A helical surface that mixes greasy and charged side chains poses two problems at once. A binder has to cover the methionines and leucine, and it has to offer polar partners to the lysines, arginines and histidines beside them. That was the task for a nanobody (VHH) directed at a FIMAH domain-containing protein from Virgibacillus. All the structures and shifts in binding described here came from computation, with nothing measured at the bench.

Target sequence: MRRNYLLYTITTDDLTEKIAELKNQGEISGDETVRMLTMHLQAVKQFEKQQAAEKVVKHMDGFLQLLKRQYEVGDISEKGYRQMEIEAKSMQQQW

Starting nanobody: QVQLVETGGGLVQPGGSLRLSCTASGFTFSSGIGTWYRQAPGKQRELVAVISADGDFTNYTDSVRGRFTISRDNTKNMVYLQMNSLKPEDTAVYYCNVGTFTSWGQGTQVTVSS

Folding the sequences together gives this model.
Amino acid sequence: MRRNYLLYTITTDDLTEKIAELKNQGEISGDETVRMLTMHLQAVKQFEKQQAAEKVVKHMDGFLQLLKRQYEVGDISEKGYRQMEIEAKSMQQQW
Amino acid sequence: QVQLVETGGGLVQPGGSLRLSCTASGFTFSSGIGTWYRQAPGKQRELVAVISADGDFTNYTDSVRGRFTISRDNTKNMVYLQMNSLKPEDTAVYYCNVGTFTSWGQGTQVTVSS
Repeated sequence: MRRNYLLYTITTDDLTEKIAELKNQGEISGDETVRMLTMHLQAVKQFEKQQAAEKVVKHMDGFLQLLKRQYEVGDISEKGYRQMEIEAKSMQQQW
Repeated sequence: QVQLVETGGGLVQPGGSLRLSCTASGFTFSSGIGTWYRQAPGKQRELVAVISADGDFTNYTDSVRGRFTISRDNTKNMVYLQMNSLKPEDTAVYYCNVGTFTSWGQGTQVTVSS
């Protein structure tokens, strides 16, 4: 059973905060990119609250796909992409 | 070789509607998110809409929210963009992509002009 609230965990709120930090550092250039990524994480947060592990993993795959796409089109720097990718994969792997 | 094919563009008057379609032979869409981007002359390619792989989550840029609807039919391997209440500002070449597929199709031109 993967219900262990005693472990230090990375949450969707942590990822959302990281996006804001990267935007402030200039590693994410567009407000629309921030909004789209953040709203995606808000959807994942609902599954996180429900402990719906399969849905969390699936929708984090979608988040990673969107993140890569926004990097490819130039809205996210390579540094910002790598930092966000690491955090997002770490969060996903907890589930 | 797999290629994405966008269709459904055209010339339309302000207030009109168009439905764009996205497909690719030899590639299954059901494991990846669907996306639509657009690029107007002299501008960067911008994200328009996103749909989750199973269709249970959609998202849009503010400029199109309430007017555009992204959808998908995984049994037909299709992603769609229904565009209503079109404005001249929507004039662009529209591109789809699915999952992490690394190349773009040729796009489909949407021109909104009176």

Residues are numbered sequentially along each chain, without an antibody scheme. Each variant was built on the best design so far, the current lead.

## Variant 1: Position 97

Changing Asn97 to Glu in the nanobody's CDR3 was predicted to be strongly unfavorable. Asn97 had hydrogen-bonded to the target's Arg69 and rested against it. Glutamate could in principle pair with arginine, but the variant yielded no reliable pose to show what went wrong.

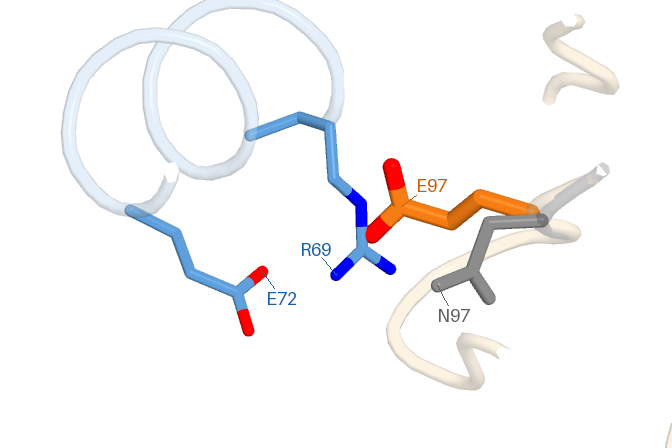
Asn97 to Glu, laid onto the earlier pose, with the old side chain gray, the new one orange and target Arg69 and Glu72 blue. Throughout, dashed lines are the polar contacts of just the one model drawn; the description keeps to bonds found in a majority of the models.

## Variant 2: Positions 50 and 56

Val50 to Ile with Asp56 to Gly, both in CDR2, seemed to hurt predicted binding badly. Val50 had touched target Met36 and Leu66, while Asp56 had made a salt bridge to Lys55 and a hydrogen bond to His59. Losing the aspartate may have mattered, but the pose was uncertain and neither substitution was tested alone.

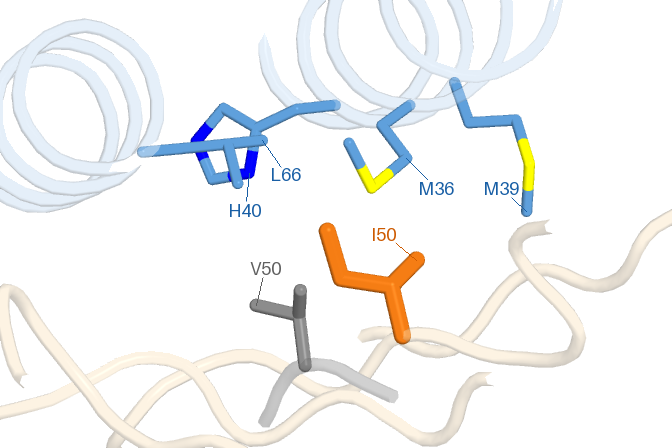
Val50 to Ile beside target Met36, Met39, His40 and Leu66.

## Variant 3: Positions 50 and 101

Val50 to Tyr with Phe101 to Tyr probably bound better than the starting design, according to the prediction. Tyr50 kept the contacts with target Met36 and Leu66 and reached His40, adding packing and a hydrogen bond. In CDR3, position 101 lost its backbone hydrogen bond to target Arg69, while neighboring Thr102 gained bonds to it. The credit could not be divided, and both substitutions entered the current lead.

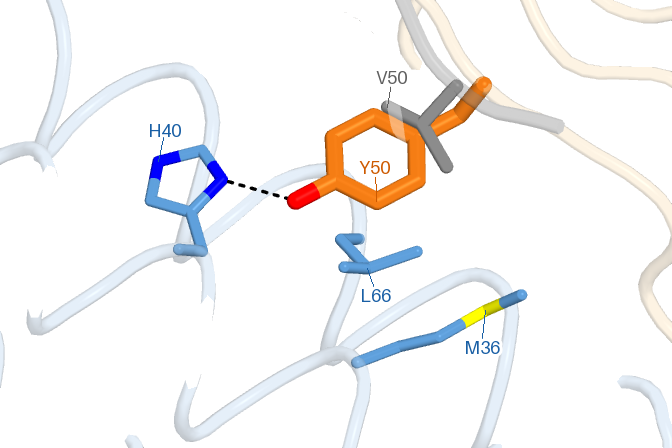
Val50 to Tyr beside target Met36, His40 and Leu66.

## Variant 4: Position 99

Gly99 to Met in CDR3 was computed to be highly unfavorable. The glycine backbone had hydrogen-bonded to target Arg69, which methionine only grazed, and the binder's Thr102 lost its bonds to that arginine too. A side chain here may have disturbed the loop's fit.

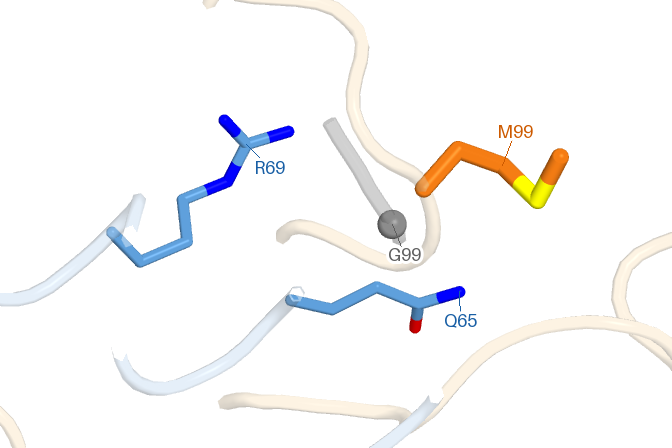
Gly99 to Met near target Gln65 and Arg69.

## Variant 5: Position 99 again

Gly99 to Glu appeared to do serious harm to modelled binding. Its backbone bond to target Arg69 survived, but the binder's Asn97 and Thr102 lost their hydrogen bonds to that residue. Even a complementary charge failed, suggesting that glycine's small size or flexibility was what counted.

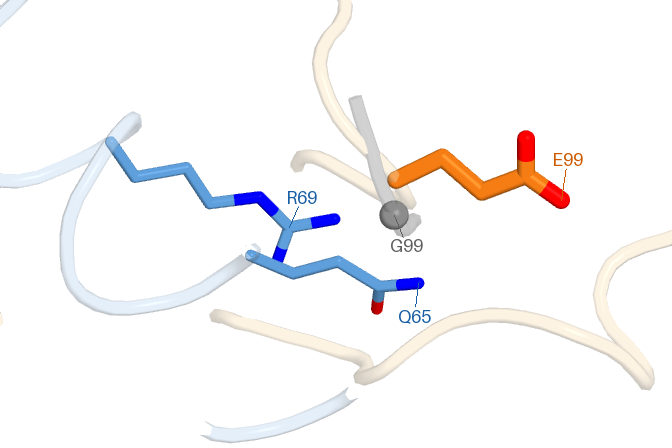
Gly99 to Glu near target Gln65 and Arg69.

## Variant 6: Positions 32 and 102

Relative to the current lead, Gly32 to Ser with Thr102 to Trp was expected to bind worse. In CDR1, Ser32 formed new hydrogen bonds to target Gln65 and Arg69. Trp102 lay against target Glu72, giving up threonine's bonds to Arg69, and the binder's Asn97 lost its bond as well. The CDR1 gains apparently did not repay the CDR3 losses.

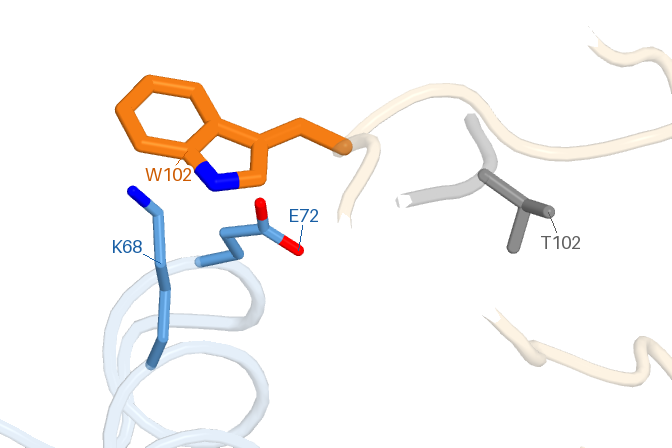
Thr102 to Trp near target Lys68 and Glu72, with the old binder laid onto the new pose.

## Variant 7: Position 57

Phe57 to Trp in CDR2 came out as favorable in the prediction and joined the current lead. The larger ring stayed against target His40 and Ala43 and exchanged His59 for Met39, plausibly covering that nonpolar patch better. Next door, the binder's Asp56 traded its contacts with target His59 for a salt bridge to Lys58.

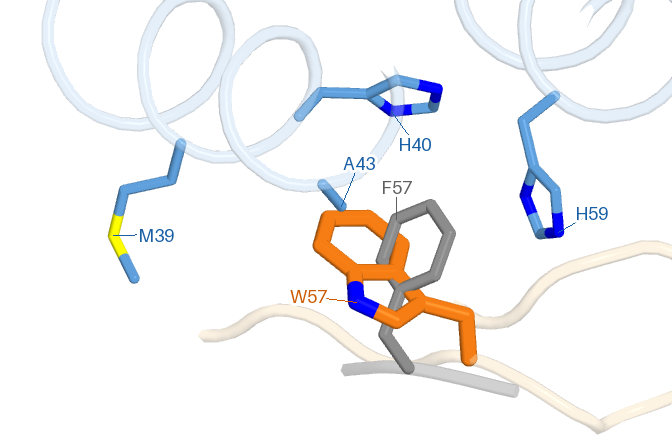
Phe57 to Trp among target Met39, His40, Ala43 and His59.

## Variant 8: Positions 59 and 101

Asn59 to Phe with Tyr101 to Phe seemed not to matter for predicted binding, and neither was kept. In CDR2, Phe59 spread across target Arg35, Met36 and Met39 but gave up asparagine's hydrogen bond to the Met36 backbone. Binder residue 101 bonded to target Arg69 through its backbone with either ring.

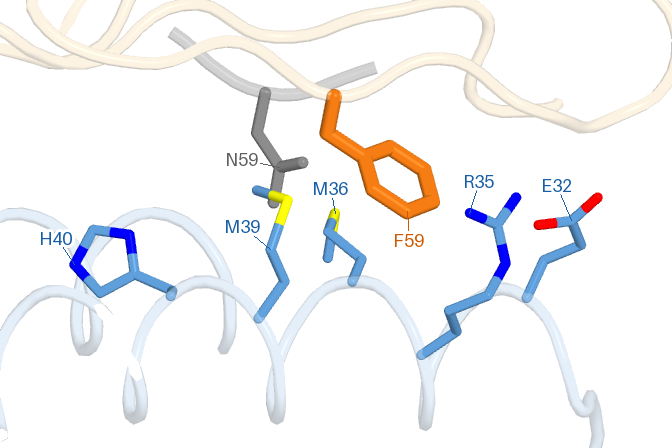
Asn59 to Phe near target Arg35, Met36 and Met39.

## Variant 9: Position 59

Asn59 to Phe alone probably bound about as well as the current lead, by the computed comparison, and was set aside. Broader packing again replaced a hydrogen bond, while the binder's Trp57 lost touch with target Met39 and its Leu47 with target Gln70. Gains and losses may have cancelled.

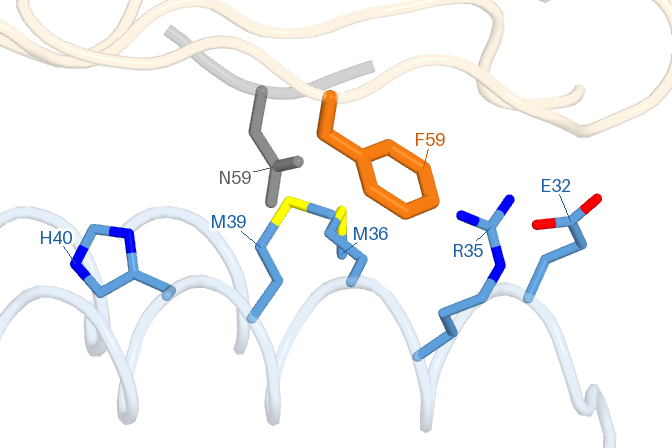
Asn59 to Phe with target Glu32, Arg35, Met36, Met39 and His40.

## Variant 10: Position 33

Ile33 to Leu in CDR1 had essentially no predicted effect, so isoleucine stayed. Leucine lost contact with target Gly62 but preserved the backbone bond to Gln65 and the packing against Gln65 and Leu66, which was apparently enough.

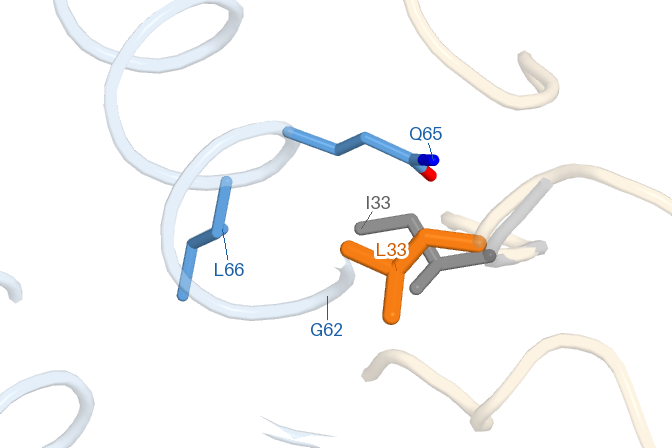
Ile33 to Leu beside target Gly62, Gln65 and Leu66.

## Variant 11: Positions 33 and 56

Ile33 to Thr with Asp56 to Pro looked very damaging to modelled binding. Threonine added a hydrogen bond to target Gln65 but surrendered the packing against Gly62, Gln65 and Leu66. Proline removed the salt bridges to target Lys55 and Lys58 and scarcely reached His59. Either loss could have been responsible.

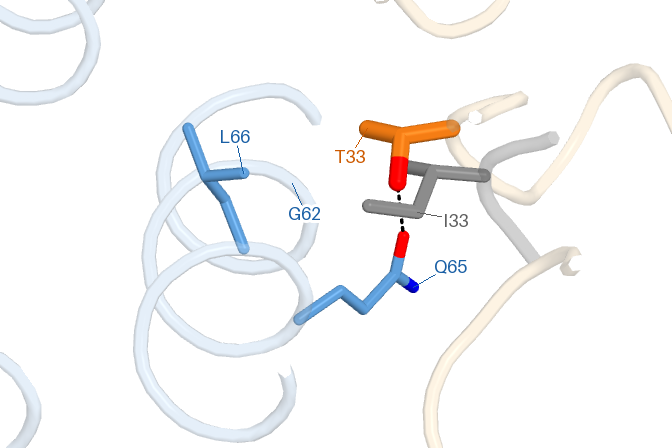
Ile33 to Thr beside target Gly62, Gln65 and Leu66.

## Variant 12: Positions 50 and 97

Tyr50 to Lys with Asn97 to Leu was expected to bind far worse than the current lead. No trustworthy pose emerged, leaving only the old contacts as clues. Lysine would bring a charge near target Met36 and Leu66, and leucine's side chain could not replace the hydrogen bond to Arg69.

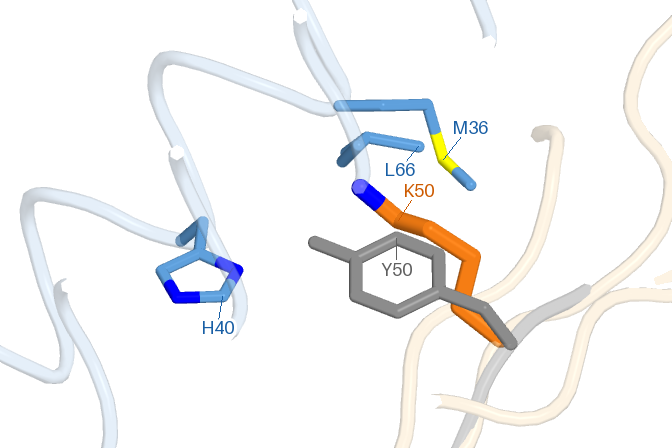
Tyr50 to Lys, laid onto the earlier pose, near target Met36, His40 and Leu66.

## Variant 13: Position 54

The prediction for Asp54 to Tyr in CDR2 was sharply unfavorable. Tyrosine still leaned on target Lys58 but could not maintain the salt bridge, and the binder's Asp56 lost its own bridge to that lysine. This single substitution suggested that negative charge mattered more here than bulk.

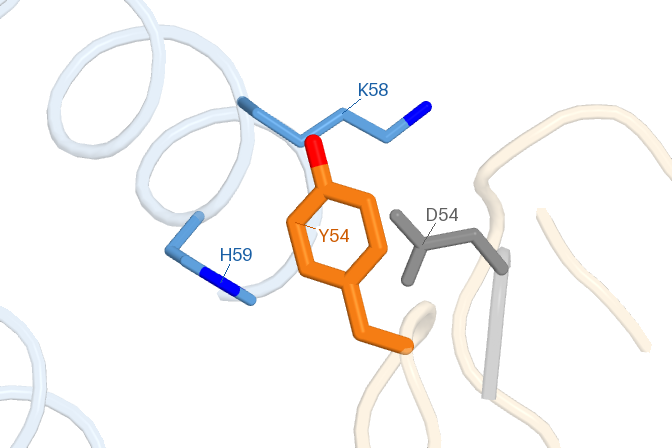
Asp54 to Tyr near target Lys58 and His59.

## Variant 14: Positions 33 and 52

Ile33 to Val with Ser52 to Tyr seemed to weaken predicted binding greatly. Where serine had only brushed target His59, Tyr52 hydrogen-bonded to both His40 and His59. However, the binder's Trp57 lost its hold on target Met39 and His40, and the shorter Val33 no longer reached target Gly62 or Leu66. The new contacts may have come at the expense of better ones.

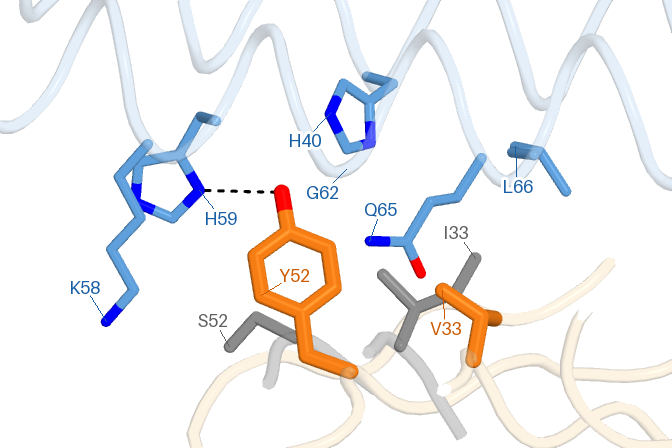
Ser52 to Tyr and Ile33 to Val among target His40, Lys58, His59, Gly62, Gln65 and Leu66.

## Variant 15: Positions 50 and 59

Tyr50 to Val with Asn59 to Phe probably bound better, as modelled, and the pair was carried into the current lead. Val50 touched only target Leu66, releasing Met36 and His40, while Phe59 covered Arg35, Met36 and Met39. Since Phe59 alone had made little difference, restoring valine evidently helped in this setting. Perhaps rings at 50, 57 and 59 together had crowded the same patch.

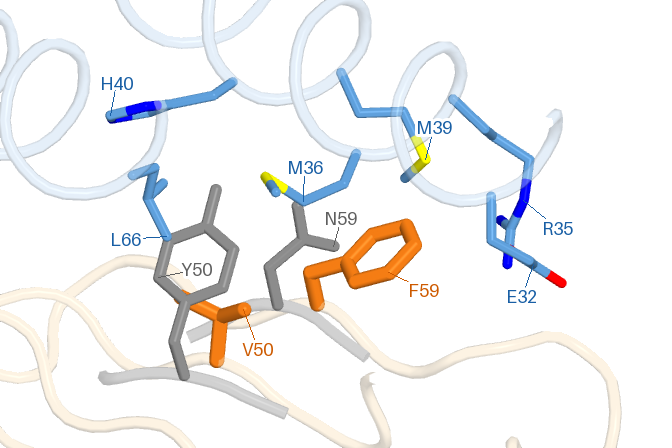
Asn59 to Phe and Tyr50 to Val near target Arg35, Met36, Met39, His40 and Leu66.

## Variant 16: Positions 52 and 57

Ser52 to Asn with Trp57 to Leu was computed to be very unfavorable. Asn52 gained a hydrogen bond to target His59, but the binder's Asp56 lost its links to His59 and Lys55. Leu57 touched target Ala43 and His59 without tryptophan's reach to Met39 and His40. Both the smaller side chain and the disturbed polar contacts may have contributed.

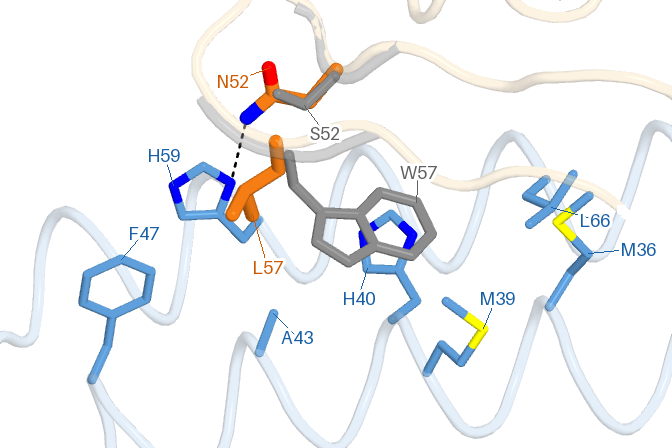
Trp57 to Leu and Ser52 to Asn near target Met39, His40, Ala43 and His59.

## The final design

Variant 15 was the best overall, with far better predicted binding than the start and a confidently modelled interface. Its net substitutions were Phe57 to Trp, Asn59 to Phe and Phe101 to Tyr, with position 50 back at valine.

Final nanobody: QVQLVETGGGLVQPGGSLRLSCTASGFTFSSGIGTWYRQAPGKQRELVAVISADGDWTFYTDSVRGRFTISRDNTKNMVYLQMNSLKPEDTAVYYCNVGTYTSWGQGTQVTVSS

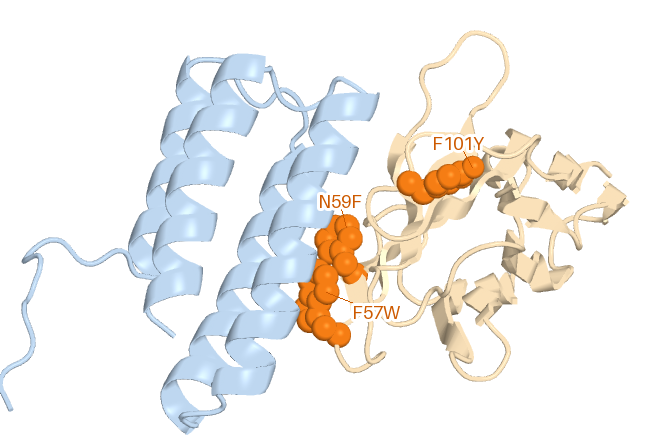
The final complex, with the target pale blue, the binder pale orange and side chains that differ from the start as orange spheres.

## What this target wants

The predictions favored aromatic cover for the target's Met36, Met39, His40 and Ala43, supplied by the binder's Trp57 and Phe59. With those rings present, a compact valine suited position 50. Position 33 did best with an aliphatic side chain long enough to reach target Leu66, either isoleucine or leucine.

Around that patch, they favored acidic Asp54 and Asp56 facing target Lys58 and Lys55, and a CDR3 that held target Arg69 through Asn97 and the backbones of Gly99 and residue 101. Either Phe or Tyr seemed acceptable at 101. Framework residues Tyr37, Leu47, Asp62 and Trp104 also met the target but were never varied.

The predictions argued against adding a side chain at 99, replacing Asn97 or removing the CDR2 acids. Lysine at 50 and larger residues at 52 or 102 also fared poorly, although, as with Asp56, the evidence came only from paired substitutions. Extra hydrogen bonds were generally a poor trade when established packing or salt bridges disappeared in the same variant.